Client: The target is an HK97 gp10 family phage protein. What is the site like?

Consultant: It combines helical patches carrying hydrophobic and charged side chains with a strand whose backbone is available for hydrogen bonds.

Client: Here is the target sequence: MIKVEKTADTLFRGIDNMMAGAKEDYIKMSTVGGKELSGYSKEQVDGWDDKIKVKAGQKYIKIVHDTGVFAFVNIHDNAKFKKGDIFKAAGYNKPALNSARGNVLEGNYYIQWQGPLYMDSQRRLRG

The starting design is an 83-residue minibinder: MSEKELKKLEKKAKKFLKKLKKKKTKKAKHKLIRENKEMLFAYFDELNKRGKISDDAVIKIAAAILSSEKRDQLEGIMEKILQ

This is the structural model for those sequences.
Amino acid sequence: MIKVEKTADTLFRGIDNMMAGAKEDYIKMSTVGGKELSGYSKEQVDGWDDKIKVKAGQKYIKIVHDTGVFAFVNIHDNAKFKKGDIFKAAGYNKPALNSARGNVLEGNYYIQWQGPLYMDSQRRLRG
Amino acid sequence: MSEKELKKLEKKAKKFLKKLKKKKTKKAKHKLIRENKEMLFAYFDELNKRGKISDDAVIKIAAAILSSEKRDQLEGIMEKILQ
């Protein structure tokens, strides 16, 4: 996993920071033990940015990577969540609203190449 | 940011657009966009903060920078804003 430390002034810049962190995590995982990128992993890194799709709805921005939902990002403050809060997917069009997994504007959250951290991992890091 | 910093970013954005128009393939255009994301975000976010472009315009620009499906739209959007 990679810690995204940067703050951002806008949602889309925060999303760019998040996806750069995910790409960095993929590179880190693929180069464990000093192994160089080659074959499949090199193709994934070279094509990483071309697989990112960003779809803004009224409440959430959906980030798709390749064919799967990477995350949802909250557009507006509401009673429970803040603008910029990051959610895992509960379905292709439905965020998991049990808790935020970070905030793209605030930074200082962990990200994996597959998506935001699970609740148990997030709780451990807060601990 | 200062007016001096904004003028420098504007020169960079105009130079970027000239280079983008000269690229002959989508692959080359997309590479140039990726290489210049930080400058583009910095410039257009500042224009929006100063009220010089609408929220809708900066959202379309940001989507064109980040989303592979919308990246081909960036050139046209920038032409309208920088003319």

Consultant: All structures and binding effects here are computed, not measured. The binder meets the target through its second and third helices, the loop after them and the start of its fourth helix. Each design is compared with the working design, the best so far.

Client: What happens with binder Arg34 to Tyr and Ala62 to Val?

Consultant: The design ranks far worse. Arg34, in the second helix, forms salt bridges with target Asp49 and Asp50, while Ala62, in the third, rests against target Phe12. The variant has no reliable pose, so contacts cannot show which change is responsible.

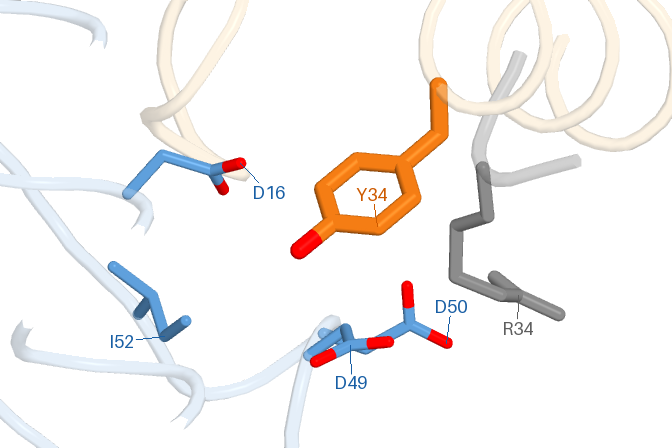
Binder Arg34 to Tyr, with the old side chain gray, the new one orange, and target Asp16, Asp49, Asp50 and Ile52 blue. Here and below, any dashes link polar atoms that lie close in one sampled model; the description keeps to bonds found in a majority of the models.

Client: What about Leu66 to Trp with Glu69 to Arg?

Consultant: It ranks far worse, and its placement is uncertain. Leu66, in the third helix, nestles against target Phe12, Ile15 and Asp16, and the loop's Glu69 lies against target Lys53. Tryptophan may crowd that patch, or arginine may repel the lysine.

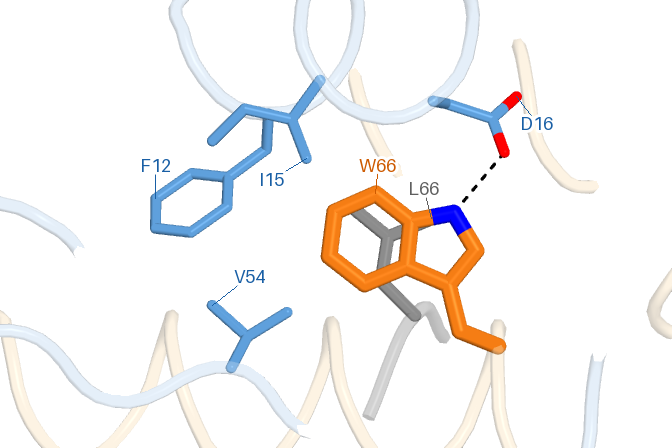
Binder Leu66 to Trp, with target Phe12, Ile15, Asp16 and Val54.

Client: And Ala62 to Ser alone?

Consultant: This ranks far better and becomes the working design. Serine keeps alanine's contact with target Phe12, and binder Ala63 now reaches that ring too. A small polar residue may let the helix settle more favorably there, though the contacts hardly explain so large a gain.

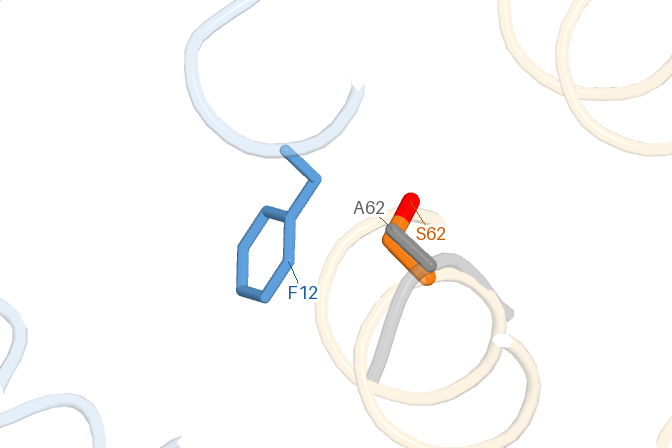
Binder Ala62 to Ser, with target Phe12.

Client: How do Asp45 to Asn and Ser67 to Arg fare?

Consultant: Together they rank far worse, with no dependable pose. In the working design, Asp45 of the second helix hydrogen-bonds to target Thr10 and pairs with target Arg13. The loop's Ser67 touches target Lys53 and Val54 and bonds to the latter's backbone. Losing the acid could hurt, as could adding positive charge beside the lysine.

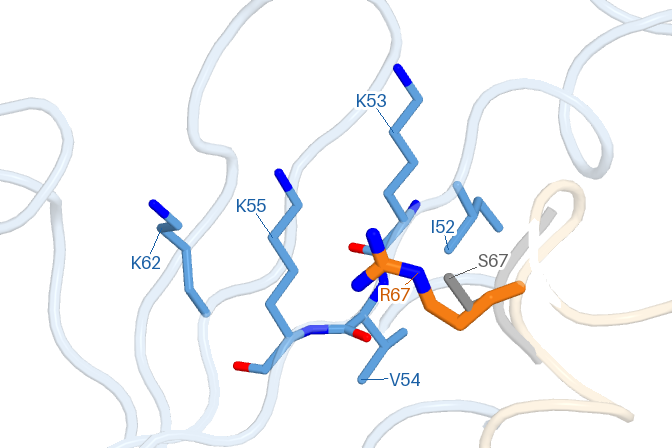
Binder Ser67 to Arg, overlaid on the earlier design's pose, with target Ile52, Lys53, Val54, Lys55 and Lys62.

Client: What about Arg34 to Lys and Glu69 to Tyr?

Consultant: That pair ranks far worse. Lysine preserves arginine's contact with target Asp49 and its salt bridge to Asp50, while tyrosine touches target Lys55 as well as Lys53. Binder Ala63 loses target Phe12, which may matter, but the contacts at the changed positions don't explain the drop.

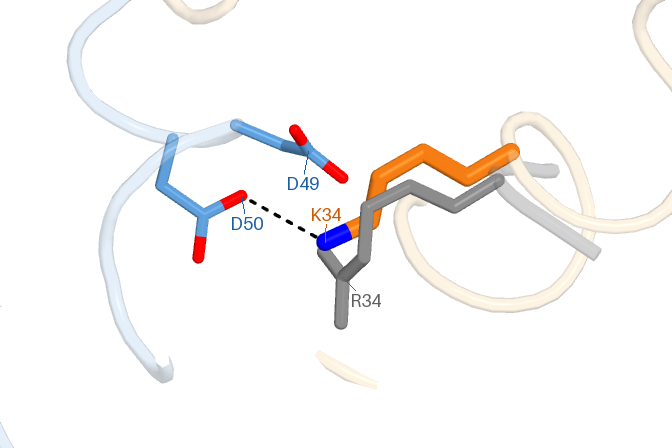
Binder Arg34 to Lys, with target Asp49 and Asp50.

Client: And His30 to Asn with Ser67 to Asn?

Consultant: It ranks far worse. Position 30, in the second helix, only grazes target Asp50 either way. Asn67 keeps the backbone hydrogen bond to target Val54 but stops packing against that residue. Binder Lys70 loses its own bond to Val54, and binder Glu38 its salt bridge to target Arg13, suggesting a wider shift.

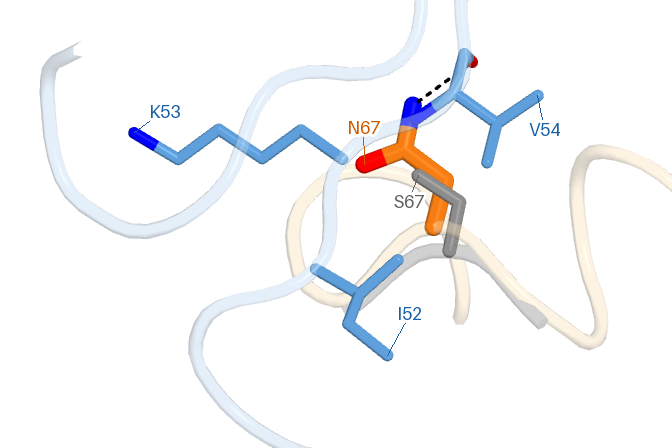
Binder Ser67 to Asn, with target Ile52, Lys53 and Val54.

Client: What comes of Ile59 to Tyr and Ser67 to Tyr?

Consultant: The design ranks far worse and cannot be placed with confidence. Ile59, in the third helix, sits against target Phe12, and Ser67 against the target strand. A ring may not fit beside the strand, but neither change is isolated.

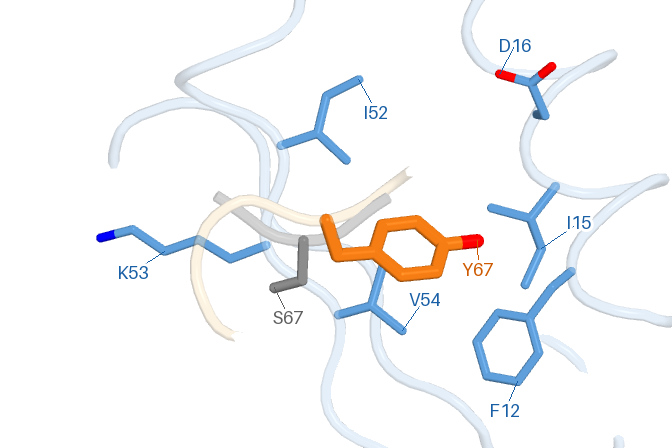
Binder Ser67 to Tyr, with target Phe12, Ile15, Asp16, Ile52, Lys53 and Val54.

Client: How about Arg34 to Val and Ile59 to Thr?

Consultant: This ranks better, and both changes carry forward. Val34 still touches target Asp49 but gives up the salt bridge to Asp50, while Thr59 stays against target Phe12. Binder Lys37 gains a salt bridge to target Asp49, and binder Asp45 loses target Thr10. Removing arginine may free Asp49 for the lysine, though the gain belongs to the pair.

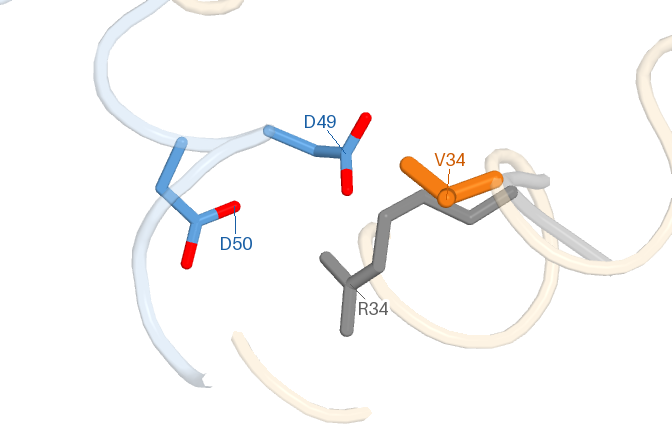
Binder Arg34 to Val, with target Asp49 and Asp50.

Client: What about Ser62 to Met and Ser68 to Arg?

Consultant: They rank far worse, leaving no trustworthy pose. Ser62 adjoins target Phe12, and the loop's Ser68 hydrogen-bonds to the backbones of target Asp50 and Ile52. Long side chains could disrupt either close fit.

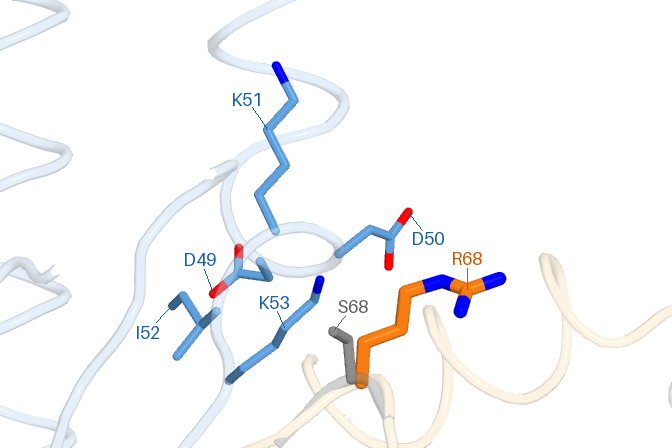
Binder Ser68 to Arg, overlaid on the earlier design's pose, with target Asp49 through Lys53.

Client: And Ile81 to Val?

Consultant: It ranks about the same, so the working design stands. Neither residue makes lasting contact with the target from this spot in the fourth helix. Binder Asp45 regains its hydrogen bond to target Thr10, without evident benefit.

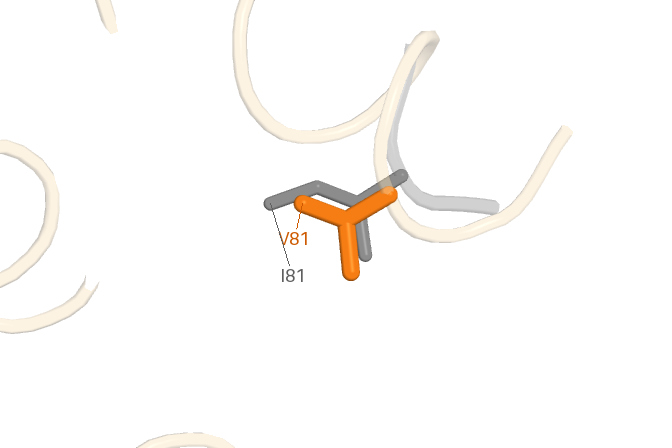
Binder Ile81 to Val, with no target residue near enough to draw.

Client: What does Ser68 to Asp do?

Consultant: It ranks far worse, and the pose becomes uncertain. Serine lies against target Asp50, bonds to the target backbone, and pairs its own backbone with that of target Ile52. Aspartate lacks the hydroxyl donor and brings negative charge toward target Asp49 and Asp50, which probably undoes this arrangement.

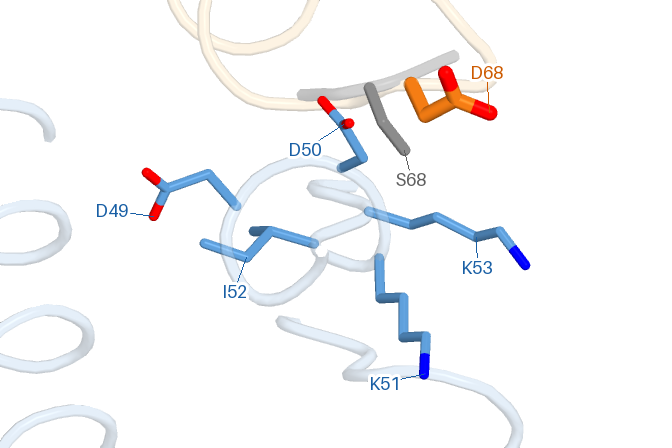
Binder Ser68 to Asp, with target Asp49 through Lys53.

Client: And Glu38 to Asp?

Consultant: The ranking is essentially unchanged, and Glu38 stays. The shorter acid loses the salt bridge from the second helix to target Arg13 and sits near the like-charged target Asp16. That bridge therefore seems dispensable.

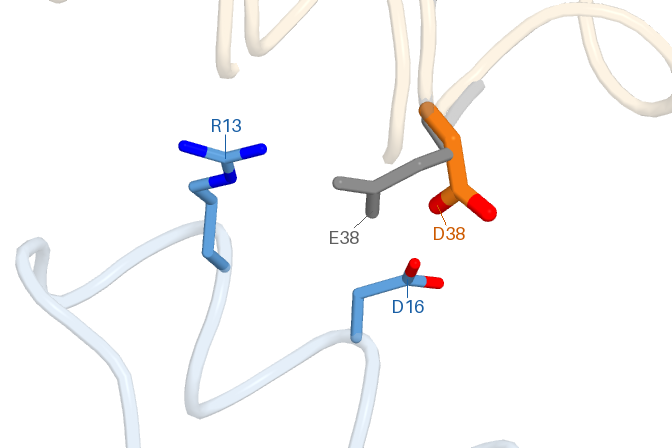
Binder Glu38 to Asp, with target Arg13 and Asp16.

Client: What about Ala63 to Ile with Glu69 to Asp?

Consultant: The pair ranks better and enters the working design. Ile63 keeps the third helix's contact with target Phe12, and Asp69 the loop's with target Lys53, although binder Lys70 loses its bond to the backbone of target Val54. Isoleucine may cover the ring more fully, but its effect cannot be separated from aspartate's.

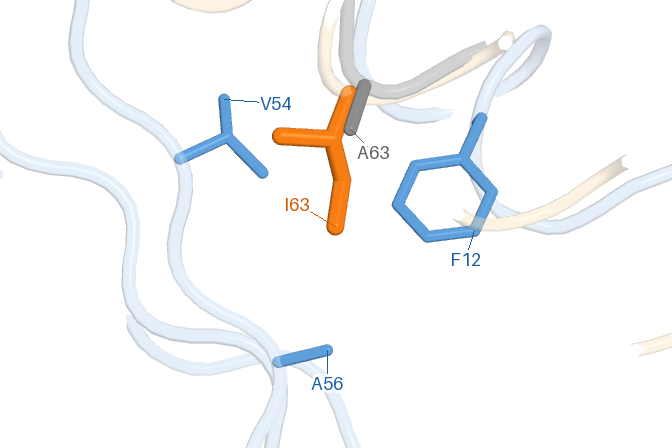
Binder Ala63 to Ile, with target Phe12, Val54 and Ala56.

Client: How does Thr59 to Trp fare?

Consultant: It ranks about level, so threonine remains. Threonine touches only target Phe12, whereas tryptophan also reaches target Leu11, Ala56, Ile61 and Ile75. There appears to be room for bulk, yet the extra contacts bring no predicted gain in binding.

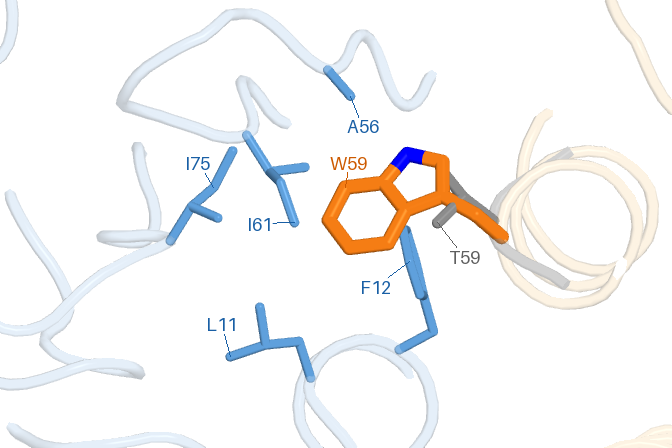
Binder Thr59 to Trp, with target Leu11, Phe12, Ala56, Ile61 and Ile75.

Client: And Val34 to Ile with Ser67 to Asp?

Consultant: This ranks about the same, and neither is kept. Isoleucine touches target Asp49 as valine does. Asp67 retains target Lys53 and the backbone bond to Val54, but no longer packs against the valine. Binder Leu66 trades target Ile15 for Val54, and binder Asp69 gains a salt bridge to Lys53, so gains may offset losses.

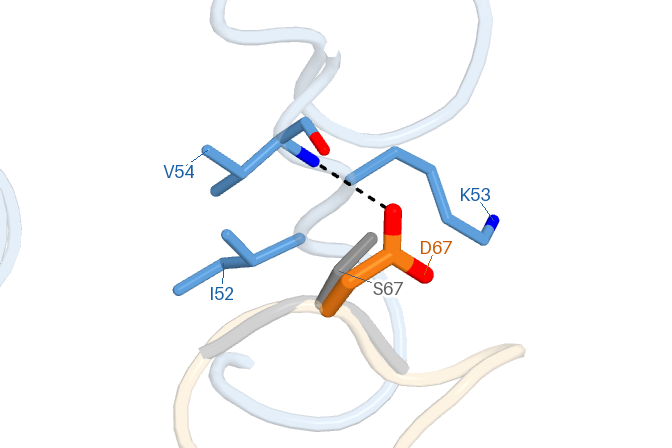
Binder Ser67 to Asp, with target Ile52, Lys53 and Val54.

Client: What about Phe41 to Tyr?

Consultant: That ranks worse. From the second helix, Phe41 lies across target Phe12, Arg13 and Asp16. Tyrosine adds a hydrogen bond to Asp16 but leaves Phe12, as does binder Leu66, which picks up target Ile52 and Val54. The hydroxyl seems to win a polar contact at the cost of more useful hydrophobic packing.

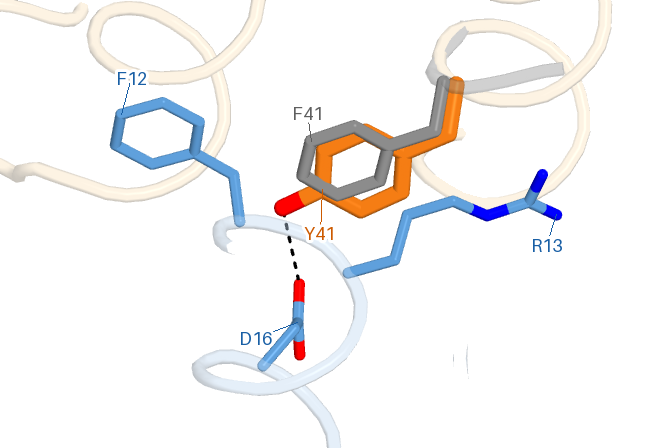
Binder Phe41 to Tyr, with target Phe12, Arg13 and Asp16.

Client: And Ser62 to Trp?

Consultant: The design ranks worse. Tryptophan keeps target Phe12 and adds target Thr10, but binder Phe41 loses Phe12 and binder Leu66 loses target Ile15. The large ring probably displaces its neighbors.

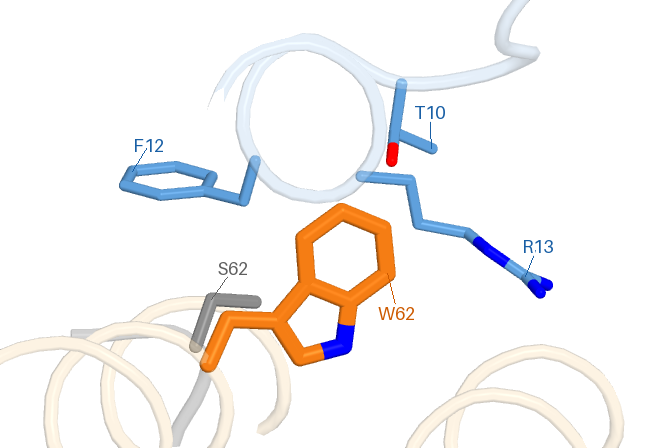
Binder Ser62 to Trp, with target Thr10, Phe12 and Arg13.

Client: Which design is best overall?

Consultant: The working design carrying Arg34 to Val, Ile59 to Thr, Ala62 to Ser, Ala63 to Ile and Glu69 to Asp. It ranks far better than the start, and its interface is predicted with confidence.

Its sequence is: MSEKELKKLEKKAKKFLKKLKKKKTKKAKHKLIVENKEMLFAYFDELNKRGKISDDAVTKISIAILSSDKRDQLEGIMEKILQ

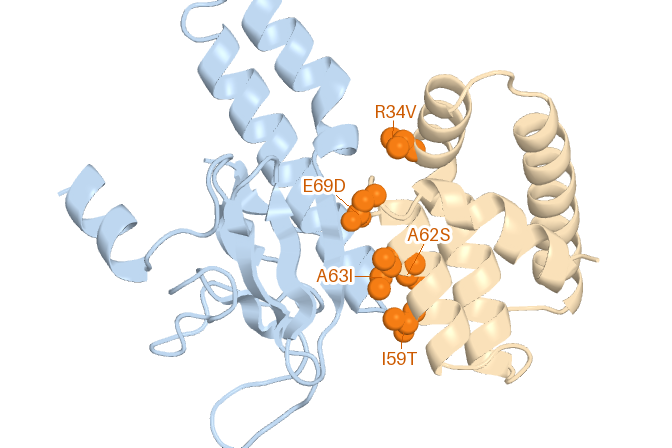
The whole final complex, with the target pale blue, the binder pale orange and side chains that differ from the start as orange spheres.

Client: What does this target want from a binder?

Consultant: The predictions favor close packing around target Phe12, using binder Phe41, Leu66 and a small residue at 62, where serine is the only single change to improve the ranking. Ile63 and Thr59 join that cluster, though each arrives as half of a pair, and position 59 also tolerates bulk.

Along the target strand, they favor a loop that hydrogen-bonds to the backbone, with serine at 68, serine or possibly aspartate at 67, and an acid at 69 beside target Lys53. Complementary charges surround these contacts: binder Lys37 meets target Asp16 and Asp49, binder Arg71 meets target Asp50, and binder Asp45 meets target Arg13, though none is tested alone. Position 34 can do without a charge, accepting valine or isoleucine.

The predictions argue against tyrosine at 41, bulk at 62 and aspartate at 68. Large residues at 66 through 69 also look risky, although that evidence comes only from paired changes.